# Designing a nanobody against a Vibrio DUF2384 protein

The target was a DUF2384 domain-containing protein from Vibrio, and the sequence used may represent just one domain of it. The site combined helical surface with neighbouring loops, offering a mixture of aromatic, polar and positively charged side chains.

Target sequence: MDKTKQNATELLTQWGASAAQIESIFHLDSDDSLQTRVNLLFSISDCLHLLYRDENTRNRYMLAKNNGPYFEGRKPLEIIASGKMEDLTEVHARIRMMVCI

Starting nanobody sequence: QVQLVESGGGLVQAGGSLRLACIASGRTSGIYAMAWFRQAPGKEREFVAAIILSSGTAYYGESVKGRFTISRDNAKNTVYLQMNRLKPEDTAVYFCAAQEKRLYVLEDDVFYDFWGQGTQVTVSS

Backbone model:
Amino acid sequence: MDKTKQNATELLTQWGASAAQIESIFHLDSDDSLQTRVNLLFSISDCLHLLYRDENTRNRYMLAKNNGPYFEGRKPLEIIASGKMEDLTEVHARIRMMVCI
Amino acid sequence: QVQLVESGGGLVQAGGSLRLACIASGRTSGIYAMAWFRQAPGKEREFVAAIILSSGTAYYGESVKGRFTISRDNAKNTVYLQMNRLKPEDTAVYFCAAQEKRLYVLEDDVFYDFWGQGTQVTVSS
């Protein structure tokens, strides 16, 4: 699959992101690149494929309240919708850690 | 394989109390969390309460917070739901569910691996 903004937008839509959230997630600042955000989103998707066989479960994970460390009852999708690279990076790291345990 | 069996349902008048129990059997050592969900006729299944078995930390749906208490007895592989100040809108089939994966999503039914058959709770006015 090509790691493009268009394909990442489709991924976010599958996770239940609104148009406003998608626009916020692709907000660029002086430190960031679009491709870095796209790569992180697809890496989250890859982690979810390792955690859940069922597509419906995978697509609901980012929209579900997460009571783990760092998340503390927040929805991962709402955290990354801040548009901050640090939030996307931390959500990615936390989900990736779940694959390793 | 885990099997879950609910008990304690029945008919009760509004303002009354009931205590549900869910007994887990089989390979129970891998269970991370247990929960109660409920479903009234014609409605979506609704989260009621969950408990992390190792810590006893409990989570509640907004409609039951302050009235229902979830607890566990790990020695008996049993989780309880104490339901106080029952209202007619609490009428539903109550399902026990168990989750093996430690992925911290407790309030969404798709993340639960094992399910009981359900027990009917009817609250009359």
């Amino acid at each position: 699959m090509d790691k493009t903004k268009q394909n990442a937008t489709e991924l976010l839509t599958q996770w239940g992101a609104s148009a406003a959230q998608i626009e916020s997630i692709f907000h660029l600042d002086s430190d960031d690149s679009l491709q870095t955000r796209v790569n992180l989103l697809f890496s989250i998707s890859d982690c979810l494929h390792l955690l859940y066989r069922d597509e419906n479960t995978r697509n609901r994970y980012m929209l579900a309240k997460n009571n783990g460390p760092y998340f503390e009852g927040r929805k991962p999708l709402e955290i990354i919708a801040s548009g901050k690279m640090e939030d996307l990076t931390e959500v990615h790291a936390r989900i990736r850690m779940m694959v390793c345990i | 394989q885990v099997q879950l069996v609910e008990s304690g349902g029945g008919l009760v008048q509004a303002g009354g109390s009931l205590r549900l129990a869910c007994i887990a059997s089989g390979r129970t050592s891998g269970i991370y969390a247990m929960a109660w969900f409920r479903q009234a006729p014609g409605k979506e299944r609704e989260f009621v309460a969950a408990i992390i078995l190792s810590s006893g930390t409990a989570y509640y749906g907004e409609s039951v917070k302050g009235r229902f208490t979830i607890s566990r007895d790990n020695a008996k592989n049993t989780v309880y739901l104490q339901m106080n100040r029952l209202k007619p809108e609490d009428t539903a089939v109550y399902f026990c569910a168990a989750q093996e994966k430690r992925l911290y999503v407790l309030e969404d039914d798709v993340f639960y691996d094992f399910w009981g058959q359900g027990t009917q709770v009817t609250v009359s006015s």

All structures and binding effects described here were computed, and none was measured. Residues are numbered sequentially along each chain, without an antibody numbering scheme.

The starting nanobody relied mostly on CDR3, its third binding loop. Its Lys101 hydrogen-bonded to the backbone of target Leu51, Leu103 and Phe111 lay against target Tyr52 and its neighbours, and Tyr104 covered the target loop from Asn67 to Pro69. Binder Asp108 formed a salt bridge with target Arg60, while Tyr59 in CDR2 touched target Asn67. Each variant was made from, and compared with, the best design so far, called the parent sequence.

1. Binder Leu103 to Gln replaced a CDR3 leucine that rested against target Leu51, Tyr52 and Met98 and hydrogen-bonded through its backbone to target Tyr61. The variant was predicted to bind better and became the parent sequence. Glutamine touched less of the target, but it stayed against Tyr52 and formed a hydrogen bond with it. A well-placed polar partner for that tyrosine may have been worth more than broader hydrophobic contact.

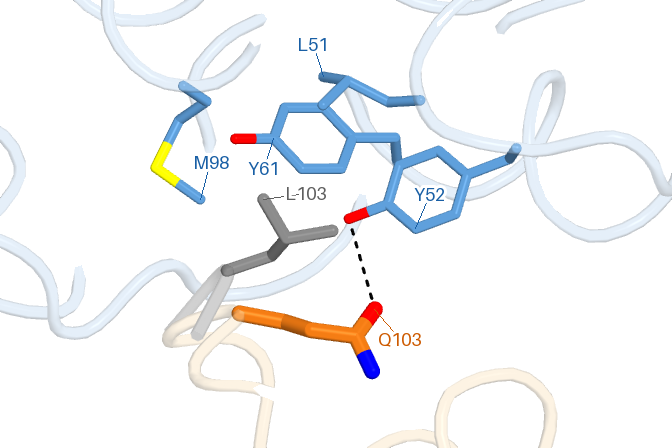
Binder Leu103 to Gln, with the old side chain in gray, the new one in orange, and target Leu51, Tyr52, Tyr61 and Met98 in blue. These views use one predicted model apiece and draw its polar contacts as dashes; the discussion ignores those that don't recur across predictions.

2. Binder Asp108 to Leu changed the CDR3 residue that formed the salt bridge with target Arg60. By the score, this variant was far inferior. Leucine lay against target Arg60 and Ala64, and several other contacts shifted: binder Glu62 gained a salt bridge with target Lys65, while binder Gln103 lost its hydrogen bond to target Tyr52. Nonpolar contact was probably a poor replacement for a negative charge beside the arginine.

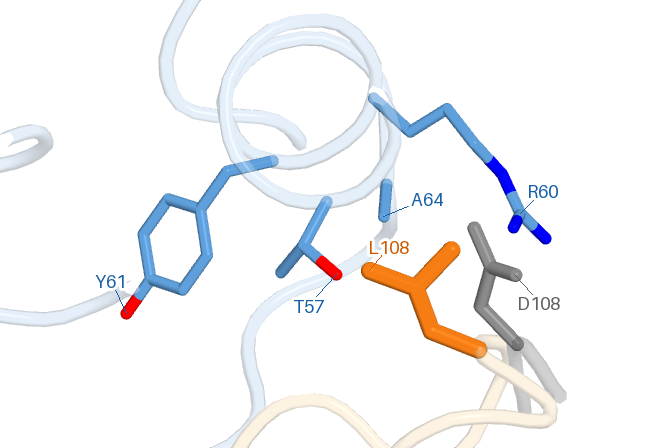
Binder Asp108 to Leu, beside target Thr57, Arg60, Tyr61 and Ala64.

3. Binder Ile52 to Thr put a smaller, more polar side chain at a CDR2 position with no steady target contact. Predicted binding was about the same, and the parent sequence was kept. Threonine did not engage the target either, which probably explains the indifference.

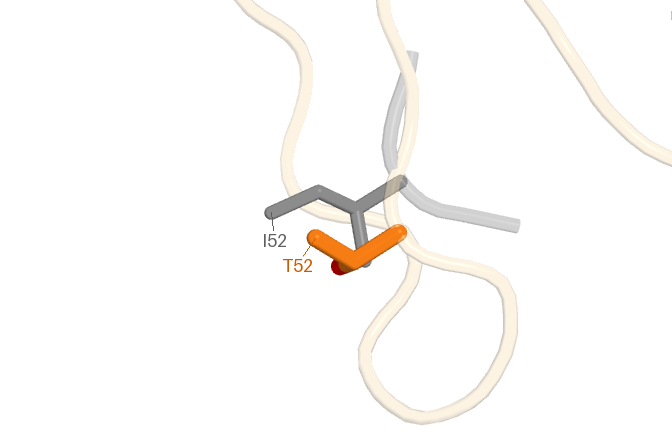
Binder Ile52 to Thr, with no target residue close enough to draw.

4. Binder Ala33 to Asn in CDR1 was paired with binder Thr57 to Ser in CDR2. Neither original residue touched the target consistently. The pair was superior by the score, and both substitutions were carried forward. The new residues also stayed clear of the target, but elsewhere binder Glu107 gained a salt bridge with target Lys65, binder Phe111 settled against target Arg60, and binder Tyr104 left target Met98. An indirect effect on CDR3 is plausible, although neither substitution can be credited alone.

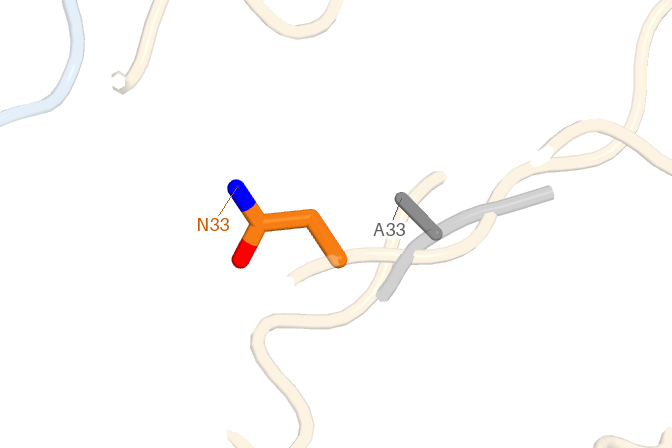
Binder Ala33 to Asn, with no target residue within drawing distance.

5. Binder Asp109 to Glu lengthened an acidic CDR3 side chain that had no lasting contact with the target. The variant was roughly level with the parent sequence by the score and was not adopted. Glutamate preserved the charge and found no steady partner, so the interface presumably had little to respond to.

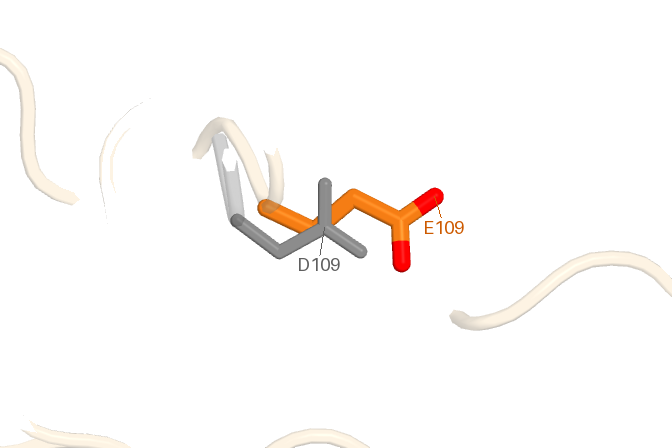
Binder Asp109 to Glu, with no target residue near enough to show.

6. Binder Gln103 to Ile and Asp108 to Gln were made together in CDR3. In the parent sequence, Gln103 hydrogen-bonded to target Tyr52 and touched target Met98, while Asp108 paired with target Arg60. The variant was predicted to bind far worse. Isoleucine contacted target Leu51, Tyr52, Tyr61 and Met98, with a backbone hydrogen bond to Tyr61, whereas Gln108 only grazed target Arg60 and Ala64. Losing both the Tyr52 hydrogen bond and the salt bridge was the likely cause, though their shares could not be separated.

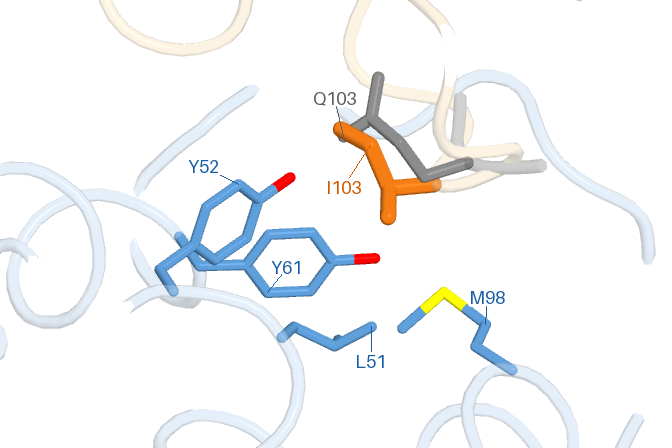
Binder Gln103 to Ile, among target Leu51, Tyr52, Tyr61 and Met98.

7. Binder Gln103 to Leu restored the starting residue in place of the glutamine that bonded to target Tyr52 and touched target Met98. This reversion was inferior by the score. Leucine contacted both target residues, but its side chain could not form a hydrogen bond. The result agreed with the first variant, now in a different background, and supported a preference for a polar partner at Tyr52.

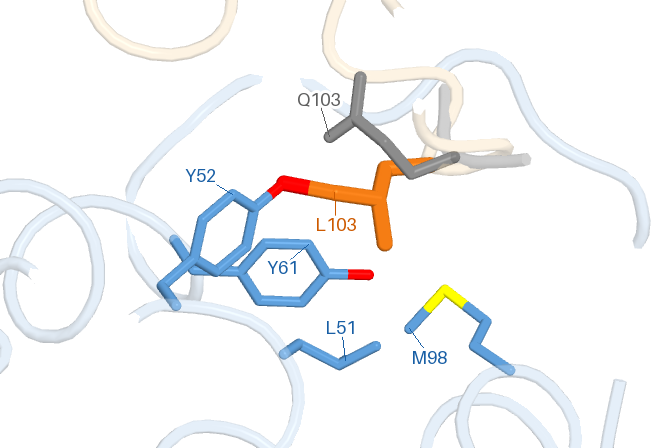
Binder Gln103 to Leu, with target Leu51, Tyr52, Tyr61 and Met98.

8. Binder Phe111 to Leu exchanged a CDR3 ring that nestled among target Tyr52, Thr57, Arg60 and Tyr61 for a branched aliphatic group. Predicted binding was far worse. Leucine reached only Thr57 of that patch, and renewed contact between binder Tyr104 and target Met98 did not compensate. Since both side chains are hydrophobic, the size and flat face of phenylalanine were probably what mattered.

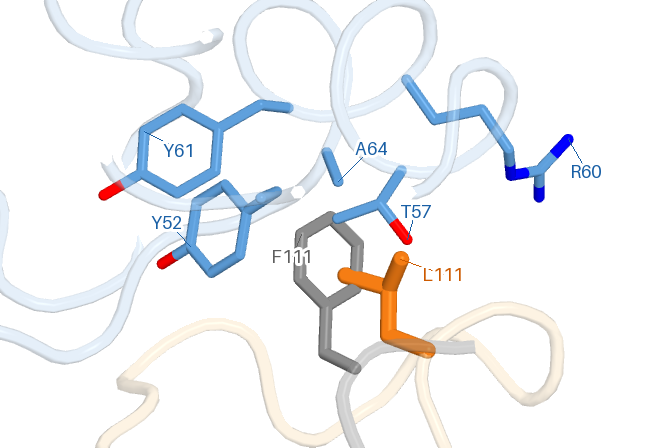
Binder Phe111 to Leu, facing target Tyr52, Thr57, Arg60, Tyr61 and Ala64.

9. Binder Tyr104 to Trp came with Glu107 to Phe, both in CDR3. The tyrosine lay along target Asn67, Gly68 and Pro69 and shared a backbone-to-backbone hydrogen bond with Asn67, while the glutamate formed a salt bridge with target Lys65. The score hardly moved, and the parent sequence stayed. Tryptophan reproduced the tyrosine's contacts, and phenylalanine leaned on Lys65. That salt bridge appeared replaceable, unless the two substitutions had offsetting effects.

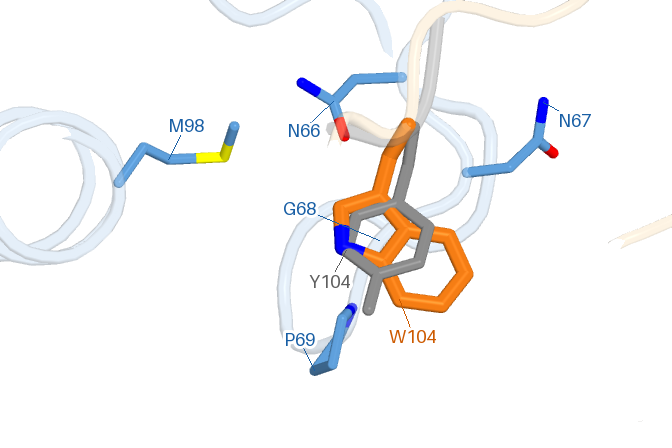
Binder Tyr104 to Trp, beside target Asn66, Asn67, Gly68, Pro69 and Met98.

10. Binder Tyr104 to Asn and Val110 to Ile altered the same tyrosine on the target loop and a CDR3 valine that touched target Arg60. The variant was predicted to bind about as well as the parent sequence and was set aside. Asparagine kept the backbone bond to target Asn67 but otherwise touched only Gly68, while isoleucine reached target Thr57 as well as Arg60. Binder Asp108 added contact with that arginine, and binder Glu107 lost its salt bridge. The backbone bond, which needs no ring, may have helped position 104 tolerate the change, or gains may have balanced losses.

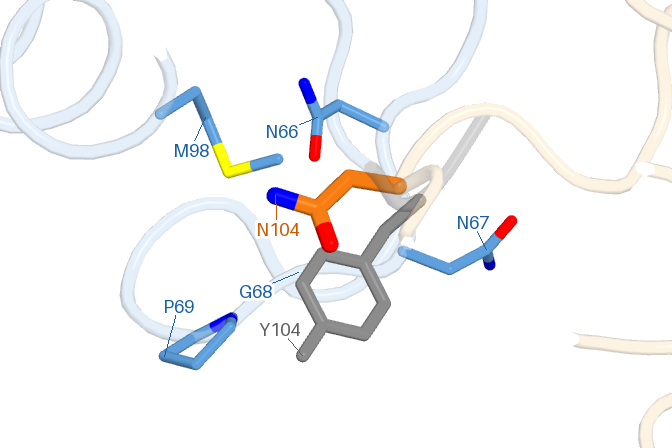
Binder Tyr104 to Asn, near target Asn66, Asn67, Gly68, Pro69 and Met98.

11. Binder Ile52 to Thr was combined with Tyr59 to Thr in CDR2. The isoleucine had no steady target contact, and the tyrosine touched target Asn67. This variant was predicted to bind better and became the parent sequence. Binder Thr59 still touched Asn67, and Thr52 remained off the interface. In CDR3, Tyr104 regained target Met98, Val105 now made the backbone bond to target Asn67, and Glu107 traded its salt bridge with target Lys65 for a backbone hydrogen bond. A smaller residue at 59 may have let CDR3 settle differently. Ile52 to Thr had been neutral on an earlier parent sequence, but Tyr59 to Thr was never tried alone, so the gain belongs to the pair.

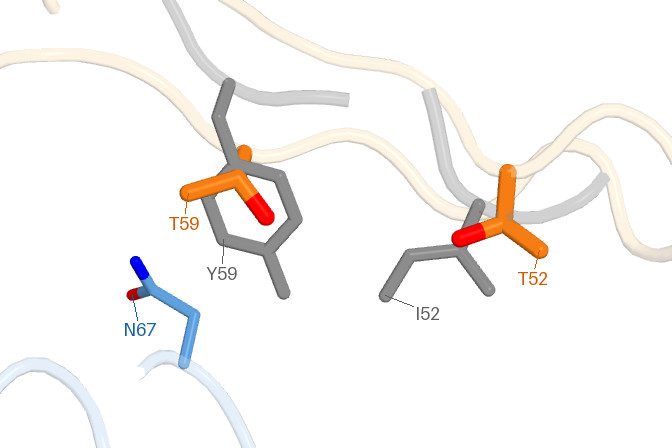
Binder Tyr59 to Thr and Ile52 to Thr, with target Asn67.

12. Binder Gln99 to Met changed a residue near the start of CDR3 that made no regular contact with the target. The variant was inferior by the score. Methionine made none either, so the contacts did not explain the result. The glutamine may have helped support the loop from within the nanobody.

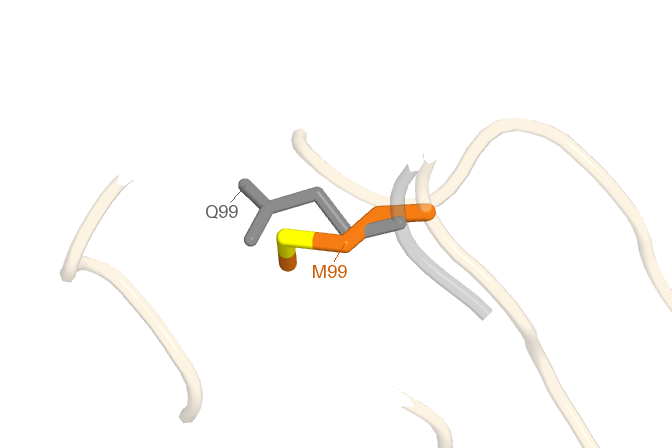
Binder Gln99 to Met, with no target residue close enough to appear.

13. Binder Arg102 to Ser accompanied Phe111 to Leu in CDR3. The arginine rested on target Ile101, and the phenylalanine on target Tyr52, Thr57, Arg60 and Tyr61. The combination was predicted to bind far worse. The nanobody could not be placed reliably on the target, so no new contacts could be assigned. Phe111 to Leu had already been very costly alone and may have sufficed here, leaving the effect of the serine unknown.

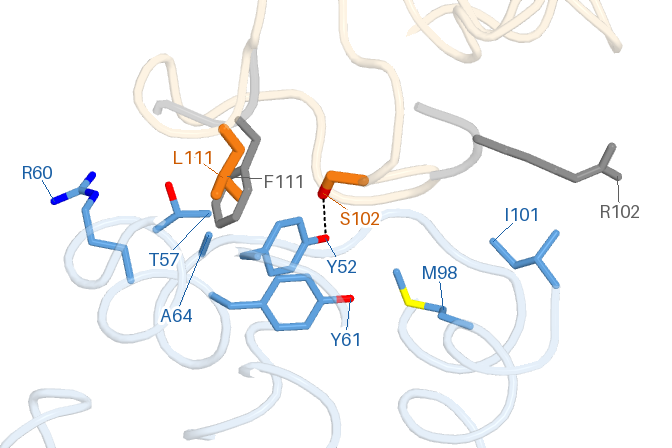
Binder Phe111 to Leu and Arg102 to Ser, with target residues including Tyr52, Thr57, Arg60, Tyr61 and Ile101.

14. Binder Leu106 to Trp enlarged a CDR3 side chain that sat against target Tyr61 and Asn66. The result was far inferior by the score. Tryptophan kept both neighbours and added target Ala64 and Lys65. Elsewhere, binder Tyr104 gained a hydrogen bond to the backbone of target Arg94, binder Asp108 and Phe111 both met target Ala64, and Phe111 lost target Arg60. The bulky ring probably pushed the loop into a less favorable arrangement, despite the extra contacts.

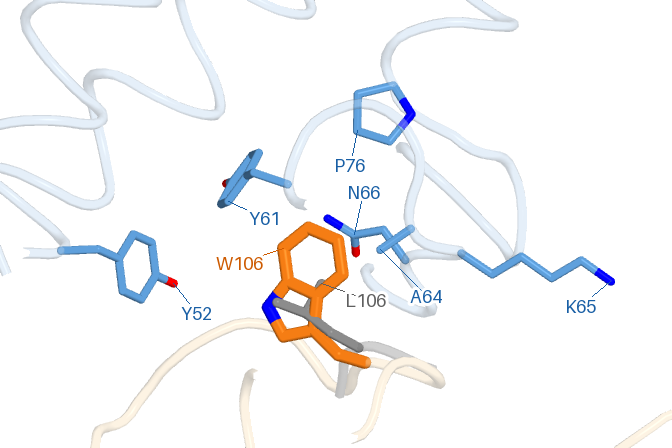
Binder Leu106 to Trp, among target Tyr52, Tyr61, Ala64, Lys65, Asn66 and Pro76.

15. Binder Glu107 to Ser and Val110 to Gln were introduced together in CDR3. The glutamate lay against target Lys65, shared a backbone hydrogen bond with it and also bonded to target Asn67, while the valine touched target Thr57 and Arg60. Binding was predicted to be worse. Serine only brushed Lys65, whereas glutamine kept the valine's contacts and added hydrogen bonds to target Asp54 and Thr57. Losses at 107 may have outweighed those additions, but neither substitution was tested separately.

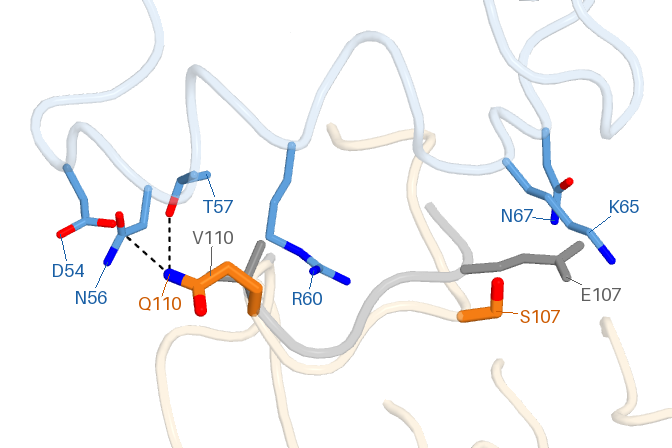
Binder Val110 to Gln and Glu107 to Ser, with target Asp54, Asn56, Thr57, Arg60, Lys65 and Asn67.

16. Binder Tyr104 to Leu and Asp108 to Phe replaced the CDR3 ring lying on target Gly68, Pro69 and Met98 and an acid paired with target Arg60. By the score, the variant was far inferior to the parent sequence. Its modelled placement was too uncertain to interpret. The outcome matched the other variants lacking Asp108, making the missing charge a likely contributor, although the leucine could also have played a part.

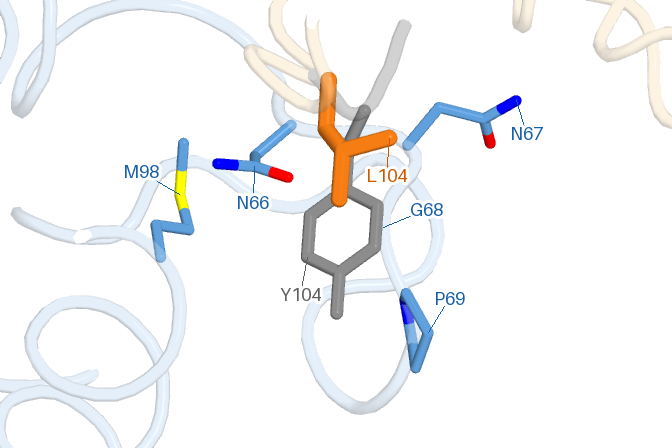
Binder Tyr104 to Leu, alongside target Asn66, Asn67, Gly68, Pro69 and Met98.

17. Binder Val105 to Phe and Leu106 to Pro changed adjacent CDR3 residues. The valine touched target Asn67 and bonded to it backbone to backbone, and the leucine contacted target Tyr61 and Asn66. This pair was predicted to bind far worse. Phenylalanine now lay against target Tyr61, Ala64 and Asn66, without the backbone bond, and proline met Asn67. A salt bridge from binder Glu107 to target Lys65 and extra contacts from binder Asp108 did not make up the difference. Added bulk next to a rigid proline may have shifted how the loop lined up with the target.

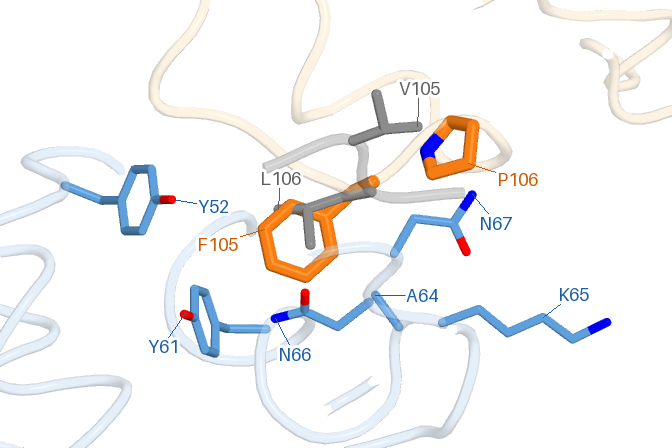
Binder Val105 to Phe and Leu106 to Pro, with target Tyr52, Tyr61, Ala64, Lys65, Asn66 and Asn67.

The best design overall was variant 11, carrying the binder substitutions Ala33 to Asn, Ile52 to Thr, Thr57 to Ser, Tyr59 to Thr and Leu103 to Gln. It was predicted to bind far better than the starting nanobody, and its interface was modelled with confidence.

Final nanobody sequence: QVQLVESGGGLVQAGGSLRLACIASGRTSGIYNMAWFRQAPGKEREFVAAITLSSGSATYGESVKGRFTISRDNAKNTVYLQMNRLKPEDTAVYFCAAQEKRQYVLEDDVFYDFWGQGTQVTVSS

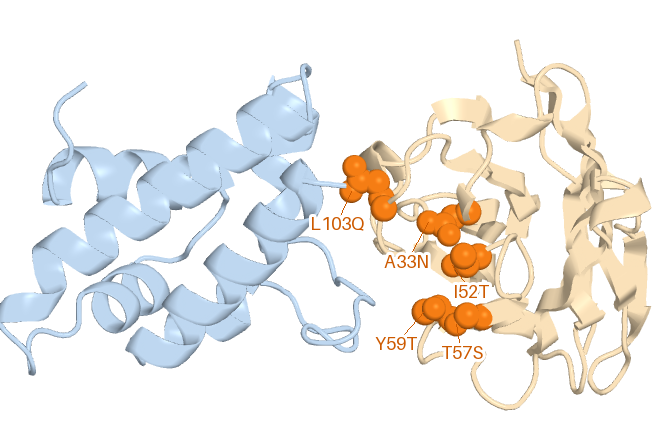
The whole final complex, with the target in pale blue, the binder in pale orange and the side chains that differ from the start as orange spheres.

For this target, the predictions favored an interface carried by binder residues 101 to 111. The clearest preferences were a glutamine at 103 to hydrogen-bond with target Tyr52, an acid at 108 to pair with target Arg60, and an aromatic ring at 111 to span target Tyr52, Thr57, Arg60 and Tyr61. In the final model, binder Asp109 also formed a salt bridge with that arginine, and Val110 rested against it.

Along the target loop from Lys65 to Pro69, the predictions favored keeping binder Val105, Leu106 and Glu107, which combined moderate size with backbone hydrogen bonds from 105 and 107. Binder position 104 looked more tolerant, though it was only changed in pairs. Outside CDR3, they favored small polar residues at binder positions 33, 52, 57 and 59, which also arrived in pairs and may have acted indirectly.

The changes to avoid, according to the predictions, were removing the charge at binder position 108, shrinking the ring at 111 to leucine, returning to an aliphatic residue at 103, placing methionine at 99, and crowding or stiffening the loop at 105 and 106. Touching more of the target did not reliably improve predicted binding, and matching its charge, hydrogen bonding and shape appeared to matter more.